# Side-chain replacements in a nanobody against a plasmid mobilization protein

The target is a plasmid mobilization protein from Erysipelotrichales: MRKRTKEVLFRMTDEEYIFFSEKVIESGLSKQKYLLAAALDKEITNGKELGALTELNKNMAKQLSAINQVITDLDGFLTFNEIYGELPDNEEIHSLIEQFKECRFEGVMLWELLRSYLVDQNQKLD

The starting binder is a nanobody, numbered sequentially along its chain: QVQLQESGGGLVQPGGSLRLSCAASGDISSINIMGWYRQAPGHQRELVAVKFSAVLIIYTESVKGRFTISRDNARKMVYLQMNSLKPEDTAVYYCNALLISRRGSELDASDYWGQGTQVTVSS

A model of the two together, with the target as the first chain:
Amino acid sequence: MRKRTKEVLFRMTDEEYIFFSEKVIESGLSKQKYLLAAALDKEITNGKELGALTELNKNMAKQLSAINQVITDLDGFLTFNEIYGELPDNEEIHSLIEQFKECRFEGVMLWELLRSYLVDQNQKLD
Amino acid sequence: QVQLQESGGGLVQPGGSLRLSCAASGDISSINIMGWYRQAPGHQRELVAVKFSAVLIIYTESVKGRFTISRDNARKMVYLQMNSLKPEDTAVYYCNALLISRRGSELDASDYWGQGTQVTVSS
């Protein structure tokens, strides 16, 4: 049973077909895969895609802010202990701080890639 | 300089409630950690509750579930809601603020204390 049950029919001139066929051969894909990639995966201005990616950027910013708040409080906890000696200081808390800092670094790297892509897309819309 | 002023202490019966307030004034733009300590007659001053700059709150075990610390950053206030008070809670309560600055391995910290407010729980 086929998953792809919808058709789109269109015609080409002889010259268009020759050029298309050369591009398909160069790609190493079947004609169907080539056309789907060109139509679906090609970077084109799409308001719905840009909207979805903009929401992802906001969610990533919120998550990174939450991680930074945790790191800030854990650093405060260790400093409070250093000054007052009121609370236990242990290797697990130091390890947790380092793990959160690593997560923050990775998140910032991914966020920069997303922001760069969104800036690029906005410039193409102009 | 930072100045801290407590209010809201008083005499209350066991099982009663009080709300302590601490107002911070002066150069308070970088206050990071605020909390409450108490000192009973014949005892060392002990931590009651501390609220860190973001989400972390720590209570001493004897007050968990009865006391709630909260903070109003816009008004530079910290509060201690004390419920189900016991005679053992009788003490002078002090507001504390700790300003922390860390650059690399260098630690710069300043602490400030209020003058205290008396809480007495007796039948």

All structures and outcomes here are computed, so each verdict rests on prediction rather than experiment.

1. V55I leaves predicted affinity about level with the start. This CDR2 residue keeps its backbone hydrogen bond to target Asp73, and the longer side chain reaches target Leu96, while binder Ile58 loses contact with target Leu87. The gain and loss may offset each other. The starting sequence remains the working design.

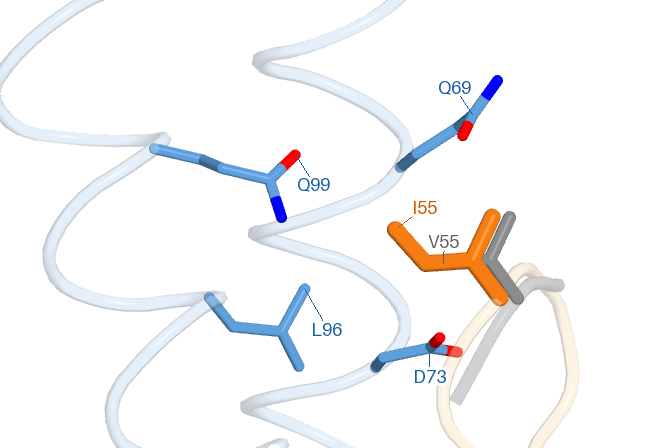
V55I, with the old binder laid onto the new pose, shows the old side chain in gray, the new in orange, and target Gln69, Asp73, Leu96 and Gln99 in blue. Dashes in these pictures mark polar contacts in a single prediction; only those that persist from model to model count as bonds in the text.

2. I33V is computed to be unfavorable. In CDR1, Ile33 rests against target Gly76 and Phe80, whereas the valine design cannot be placed reliably on the target. Removing a methyl group may loosen packing that this interface depends on, though there are no new contacts to test the idea against. Ile33 stays.

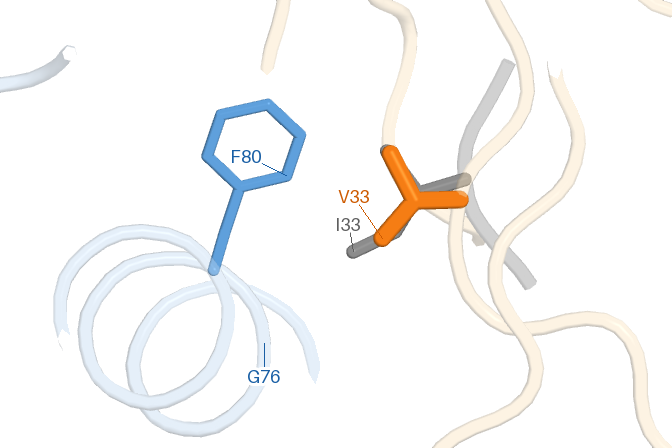
I33V is shown with target Gly76 and Phe80.

3. With I31Y, the modelled interface improves. Ile31 in CDR1 has no consistent partner, but tyrosine lies against target Thr72 and Gly76 and forms a hydrogen bond to Asp73. Glycine leaves room on a helix surface, which plausibly suits a broad ring whose hydroxyl can reach a nearby carboxylate. I31Y enters the working design.

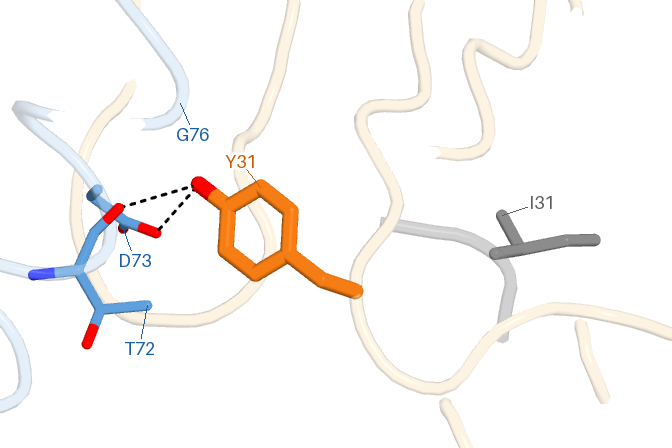
I31Y is shown with target Thr72, Asp73 and Gly76, the old binder superposed on the new pose.

4. A109P makes little difference to predicted binding. In CDR3, Ala109 only grazes target Ile83. Proline makes fuller contact there, but binder Leu107 comes away from target Thr79, so one nonpolar contact appears to be traded for another. The replacement is not kept.

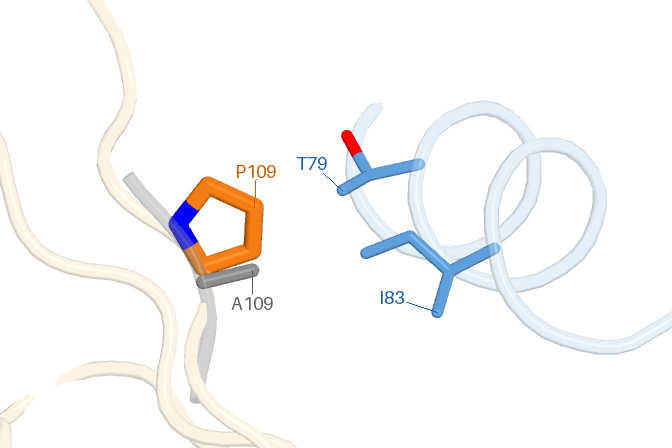
A109P is shown with target Thr79 and Ile83.

5. The predicted effect of I58V is neutral. Ile58 in CDR2 touches target Phe77, and the shorter valine has no regular contact with the target. That particular contact therefore seems to contribute little. The working design retains Ile58.

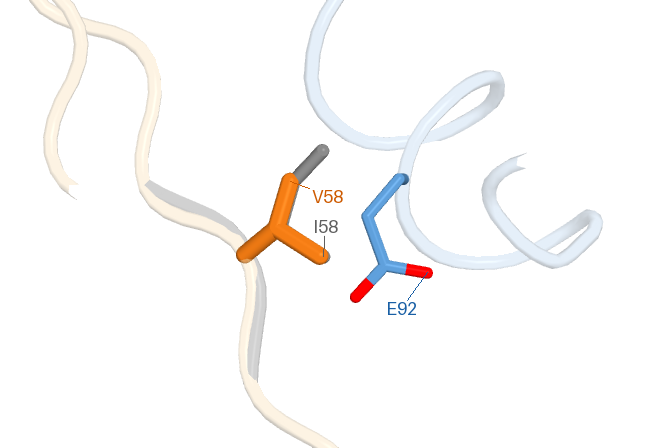
I58V is shown with target Glu92, the old binder superposed on the new pose.

6. The design carrying I33D+F52Y+D111S is far less likely to bind, by the model. Beforehand, binder Ile33 and Phe52 together cover target Asp73, Gly76, Phe77 and Phe80, and binder Asp111 meets target Tyr84. Afterwards, no dependable pose emerges. Burying a carboxylate at position 33 against a nonpolar surface is a plausible cost, but the three effects cannot be separated. None of the replacements is retained.

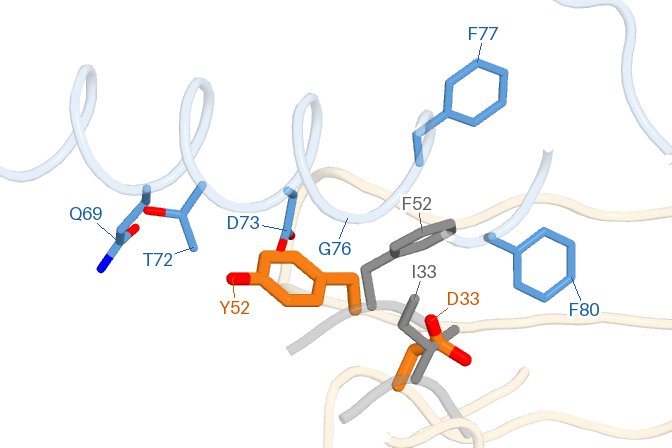
F52Y and I33D are laid onto the earlier pose, beside target Gln69, Thr72, Asp73, Gly76, Phe77 and Phe80.

7. Predicted affinity is lower with V55P. Binder Val55 sits against target Gln69 and Val70 and makes a backbone hydrogen bond to Asp73, while proline only brushes these three residues. Proline lacks an amide hydrogen and restricts the backbone, which may explain why it loses a bond that valine and isoleucine both support. Val55 is kept.

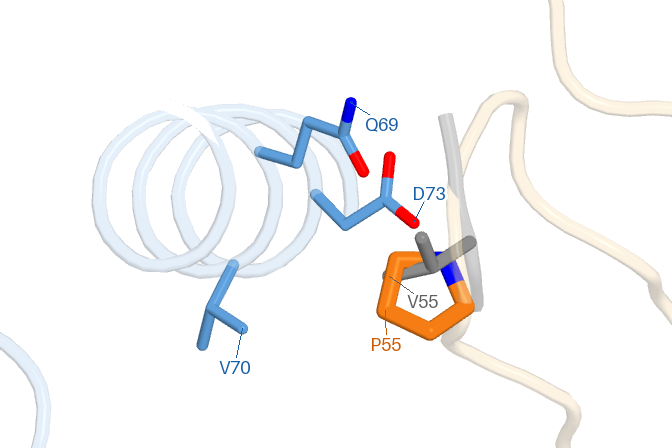
V55P is shown with target Gln69, Val70 and Asp73.

8. A54F is computed to be favorable. Alanine at this CDR2 position contacts target Gln69 and bonds to Asp73 through its backbone. Phenylalanine preserves both interactions and adds packing against target Thr72 and Asp73. The ring probably helps by covering more of the helix without disturbing the backbone bond. It joins Tyr31 in the working design.

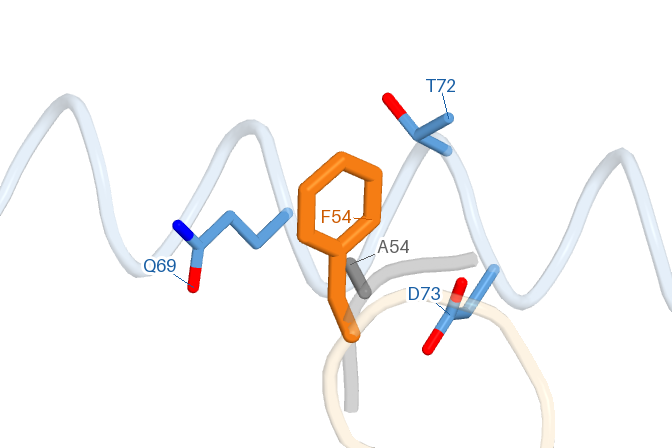
A54F is shown with target Gln69, Thr72 and Asp73.

9. S53E+I58Y+A109W gives higher predicted affinity. Binder Glu53 keeps serine's backbone bond to target Asp73. Position 58 shifts from target Phe77 and Leu87 to Leu87 and Pro88, in the loop after the helix, and Trp109 settles against target Ile83, which alanine scarcely reaches. Elsewhere, framework Tyr37 gains a hydrogen bond to target Glu86, and binder Phe52 loses target Phe80. The larger rings may extend nonpolar coverage, although no single replacement can take the credit. All three are carried forward.

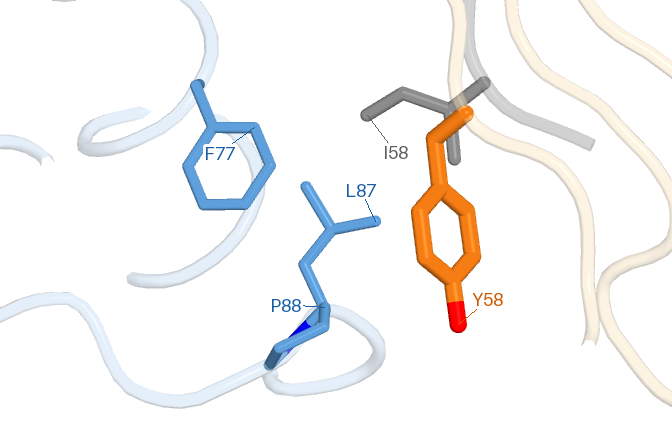
I58Y is shown with target Phe77, Leu87 and Pro88.

10. With Y58R, the modelled interface deteriorates. Tyrosine's packing against target Leu87 and Pro88 gives way to a hydrogen bond with the Leu87 backbone and a contact with Glu92. Binder Phe52 regains target Phe80, but binder Ile33 loses Gly76, and Tyr37 loses both its bond and its packing with target Glu86. The new contacts apparently fail to repay these losses, and Tyr58 stays.

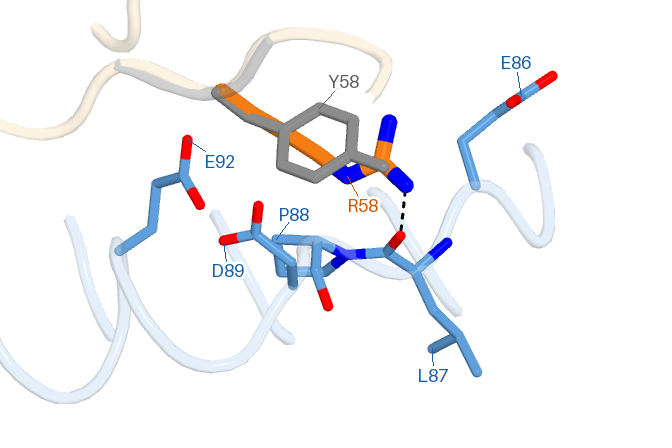
Y58R is shown with target Glu86, Leu87, Pro88, Asp89 and Glu92, the old binder superposed on the new pose.

11. F52K has a strongly negative predicted effect. Phe52 in CDR2 lies across target Asp73, Gly76 and Phe77, at the middle of the site, and the lysine design yields no trustworthy placement. A flexible, charged chain is probably a poor substitute for a flat hydrophobic ring here, even with an aspartate nearby. The replacement is discarded.

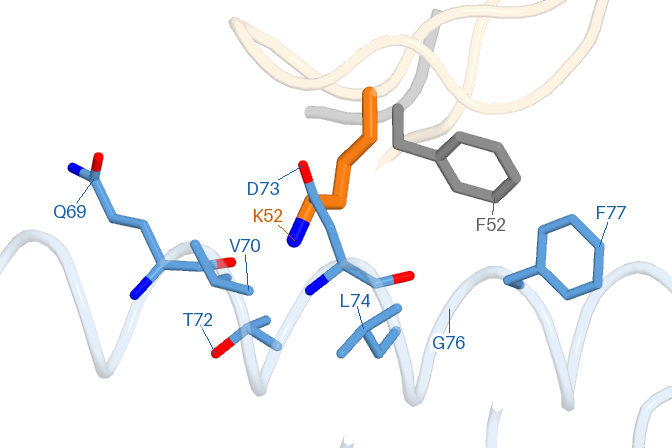
F52K is laid onto the earlier pose, beside target Gln69, Val70, Thr72, Asp73, Leu74, Gly76 and Phe77.

12. L98I leaves the computed outcome essentially unchanged. Leu98 in CDR3 contacts target Phe80, Ile83 and Tyr84. Isoleucine keeps the two aromatic partners but loses Ile83, and binder Asp111 no longer packs against Tyr84. This hydrophobic patch seems to accept either isomer. The working design keeps leucine.

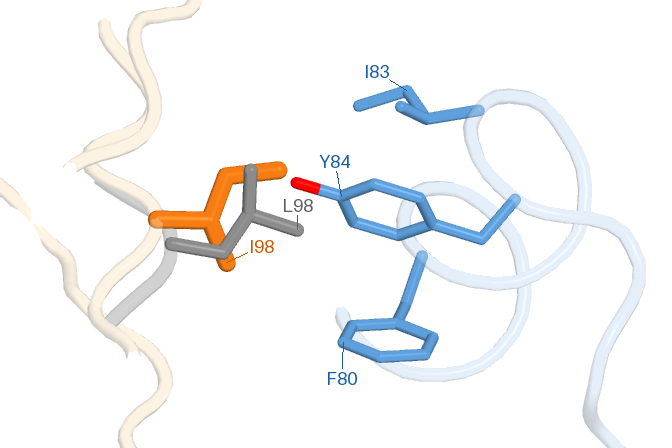
L98I is shown with target Phe80, Ile83 and Tyr84.

13. F52Y, now on its own, lowers predicted affinity. Tyrosine touches the same target residues as phenylalanine, namely Asp73, Gly76 and Phe77. Binder Leu47 gains contact with target Leu87, while binder Tyr37 loses its hydrogen bond to Glu86. The local contacts do not explain the decline, though the added hydroxyl may be hard to accommodate. Phe52 remains.

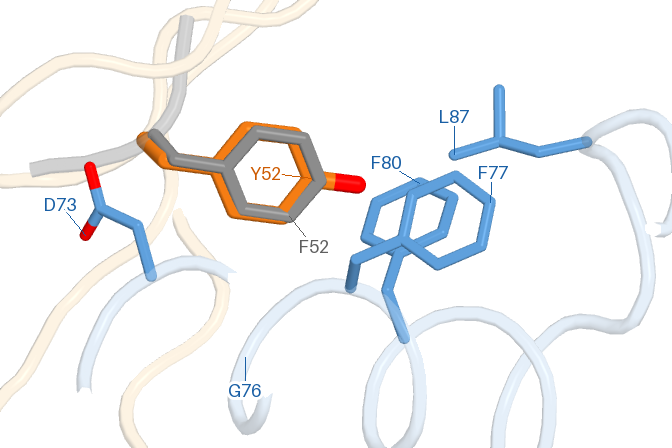
F52Y is shown with target Asp73, Gly76, Phe77, Phe80 and Leu87.

14. I33V, repeated on the current working design, is computed to be neutral. Valine keeps target Phe80 and loses Gly76, while binder Phe52 recovers its own contact with Phe80. The contrast with design 2 suggests that the replacements adopted since then make the interface less reliant on isoleucine's extra carbon. Ile33 is nevertheless retained.

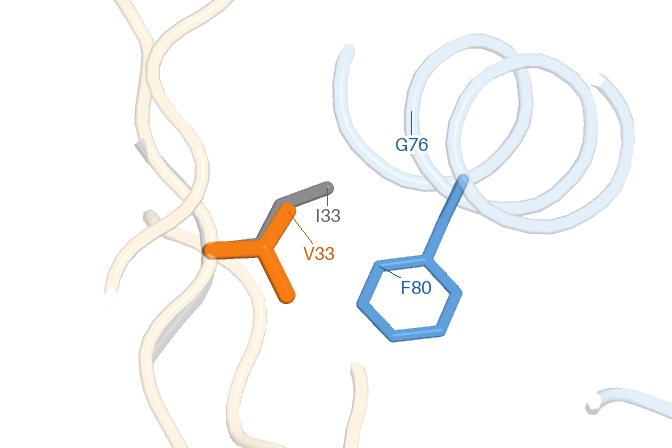
I33V is shown with target Gly76 and Phe80.

15. F54Y is about as likely to bind as the working design, by the model. Both rings lie against target Gln69, Thr72 and Asp73, with the backbone bond to Asp73 intact. The hydroxyl finds no new partner, consistent with the ring supplying the useful contact. Phe54 stays.

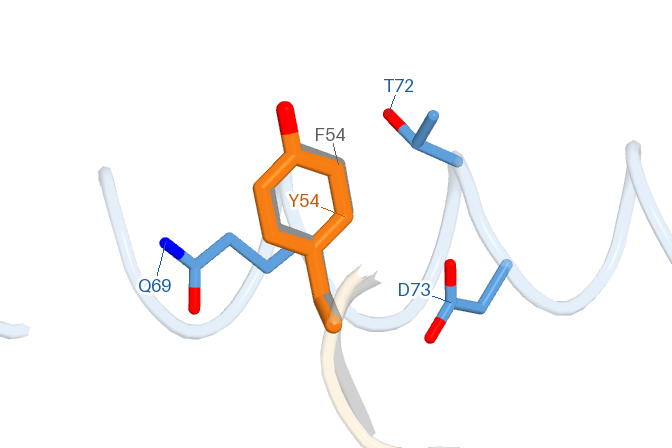
F54Y is shown with target Gln69, Thr72 and Asp73.

16. For Y31M+F54Q+L107V, the predicted effect is negative. Met31 loses tyrosine's contacts with target Thr72, Asp73 and Gly76. In CDR3, Val107 only skims target Thr79, where leucine engages both Thr79 and Ile83. Gln54 keeps phenylalanine's partners, although neighboring Val55 loses packing against target Val70 and Asp73. The losses at positions 31 and 107 are plausible causes, but neither is isolated. The set is rejected.

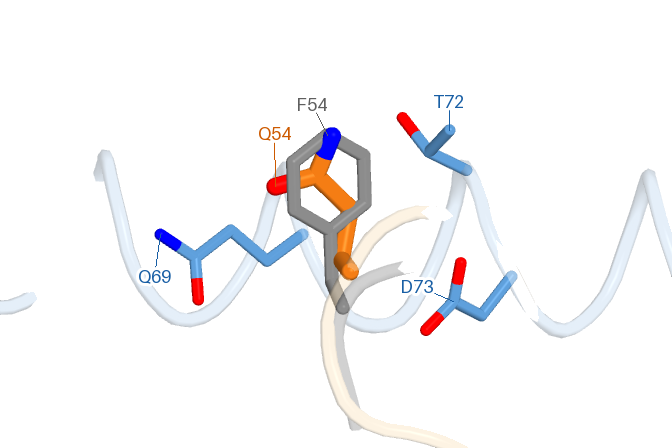
F54Q is shown with target Gln69, Thr72 and Asp73.

17. Predicted affinity holds steady with F54H. Histidine preserves the packing against target Gln69, Thr72 and Asp73 and its own backbone bond, while binder Glu53 loses its bond to Asp73. A smaller, more polar ring thus appears sufficient here. The working design is unchanged.

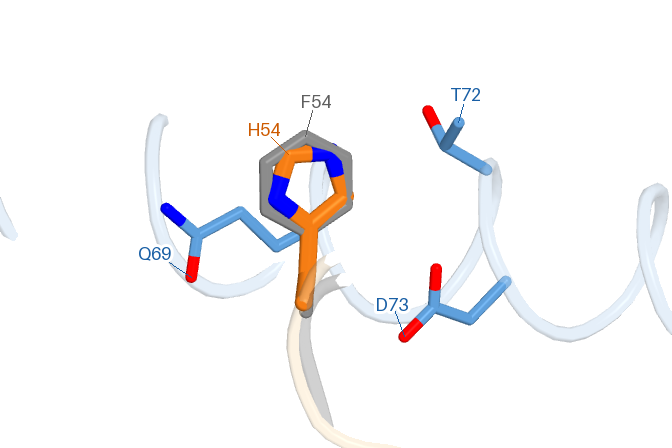
F54H is shown with target Gln69, Thr72 and Asp73.

18. R102G has no appreciable computed effect. Arg102 in CDR3 forms a hydrogen bond to target Thr79 and a salt bridge to Glu82, both of which vanish with glycine. Binder Arg103 instead pairs with target Asp75, while also approaching the like charge of target Lys101. The new salt bridge may compensate for the lost one. Arg102 is kept.

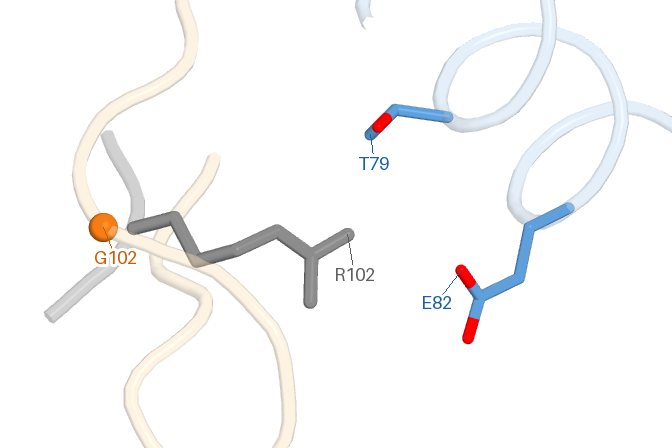
R102G is shown with target Thr79 and Glu82.

The best design overall is design 9, which carries I31Y+S53E+A54F+I58Y+A109W. Its predicted binding is far better than that of the start, although confidence in its modelled interface is moderate.

Its sequence is: QVQLQESGGGLVQPGGSLRLSCAASGDISSYNIMGWYRQAPGHQRELVAVKFEFVLIYYTESVKGRFTISRDNARKMVYLQMNSLKPEDTAVYYCNALLISRRGSELDWSDYWGQGTQVTVSS

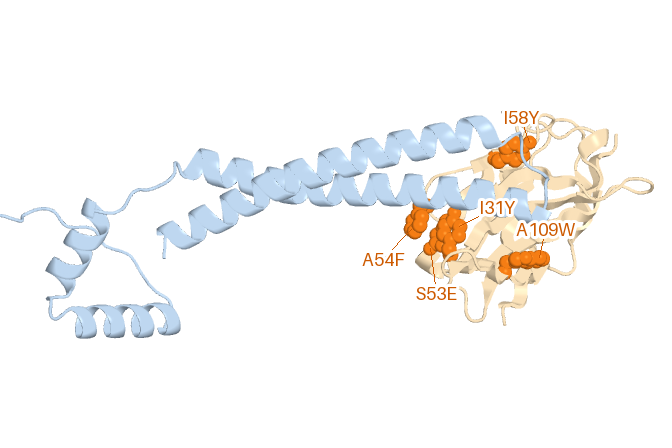
The final complex is shown with the target in pale blue, the binder in pale orange, and side chains that differ from the start as orange spheres.

The predictions favor a binder that covers the target's helical face from Gln69 to Tyr84 and continues onto the following loop. Target Asp73 is the polar center, receiving hydrogen bonds from the backbone of binder residues 53 to 56 and from Tyr31. Around it, the preferred binder side chains are tyrosine at 31, phenylalanine at 52, a ring at 54 (phenylalanine, tyrosine or histidine), and valine or isoleucine at 55.

Further along, target Thr79, Phe80, Ile83 and Tyr84 are met mainly by nonpolar binder residues at 33, 50, 98, 100, 107 and 109. Isoleucine is the safer choice at 33, while 98 accepts leucine or isoleucine. Binder Tyr37 and Tyr58 engage the target loop, though the gain from Glu53, Tyr58 and Trp109 is predicted only for the three together. The salt bridge from binder Arg102 appears dispensable.

The predictions argue most strongly against lysine at 52 and the combination I33D+F52Y+D111S. They also disfavor tyrosine at 52, proline at 55, arginine at 58 and the combination Y31M+F54Q+L107V. On the whole, they reward added aromatic coverage that preserves both Phe52 and the CDR2 backbone's hold on target Asp73.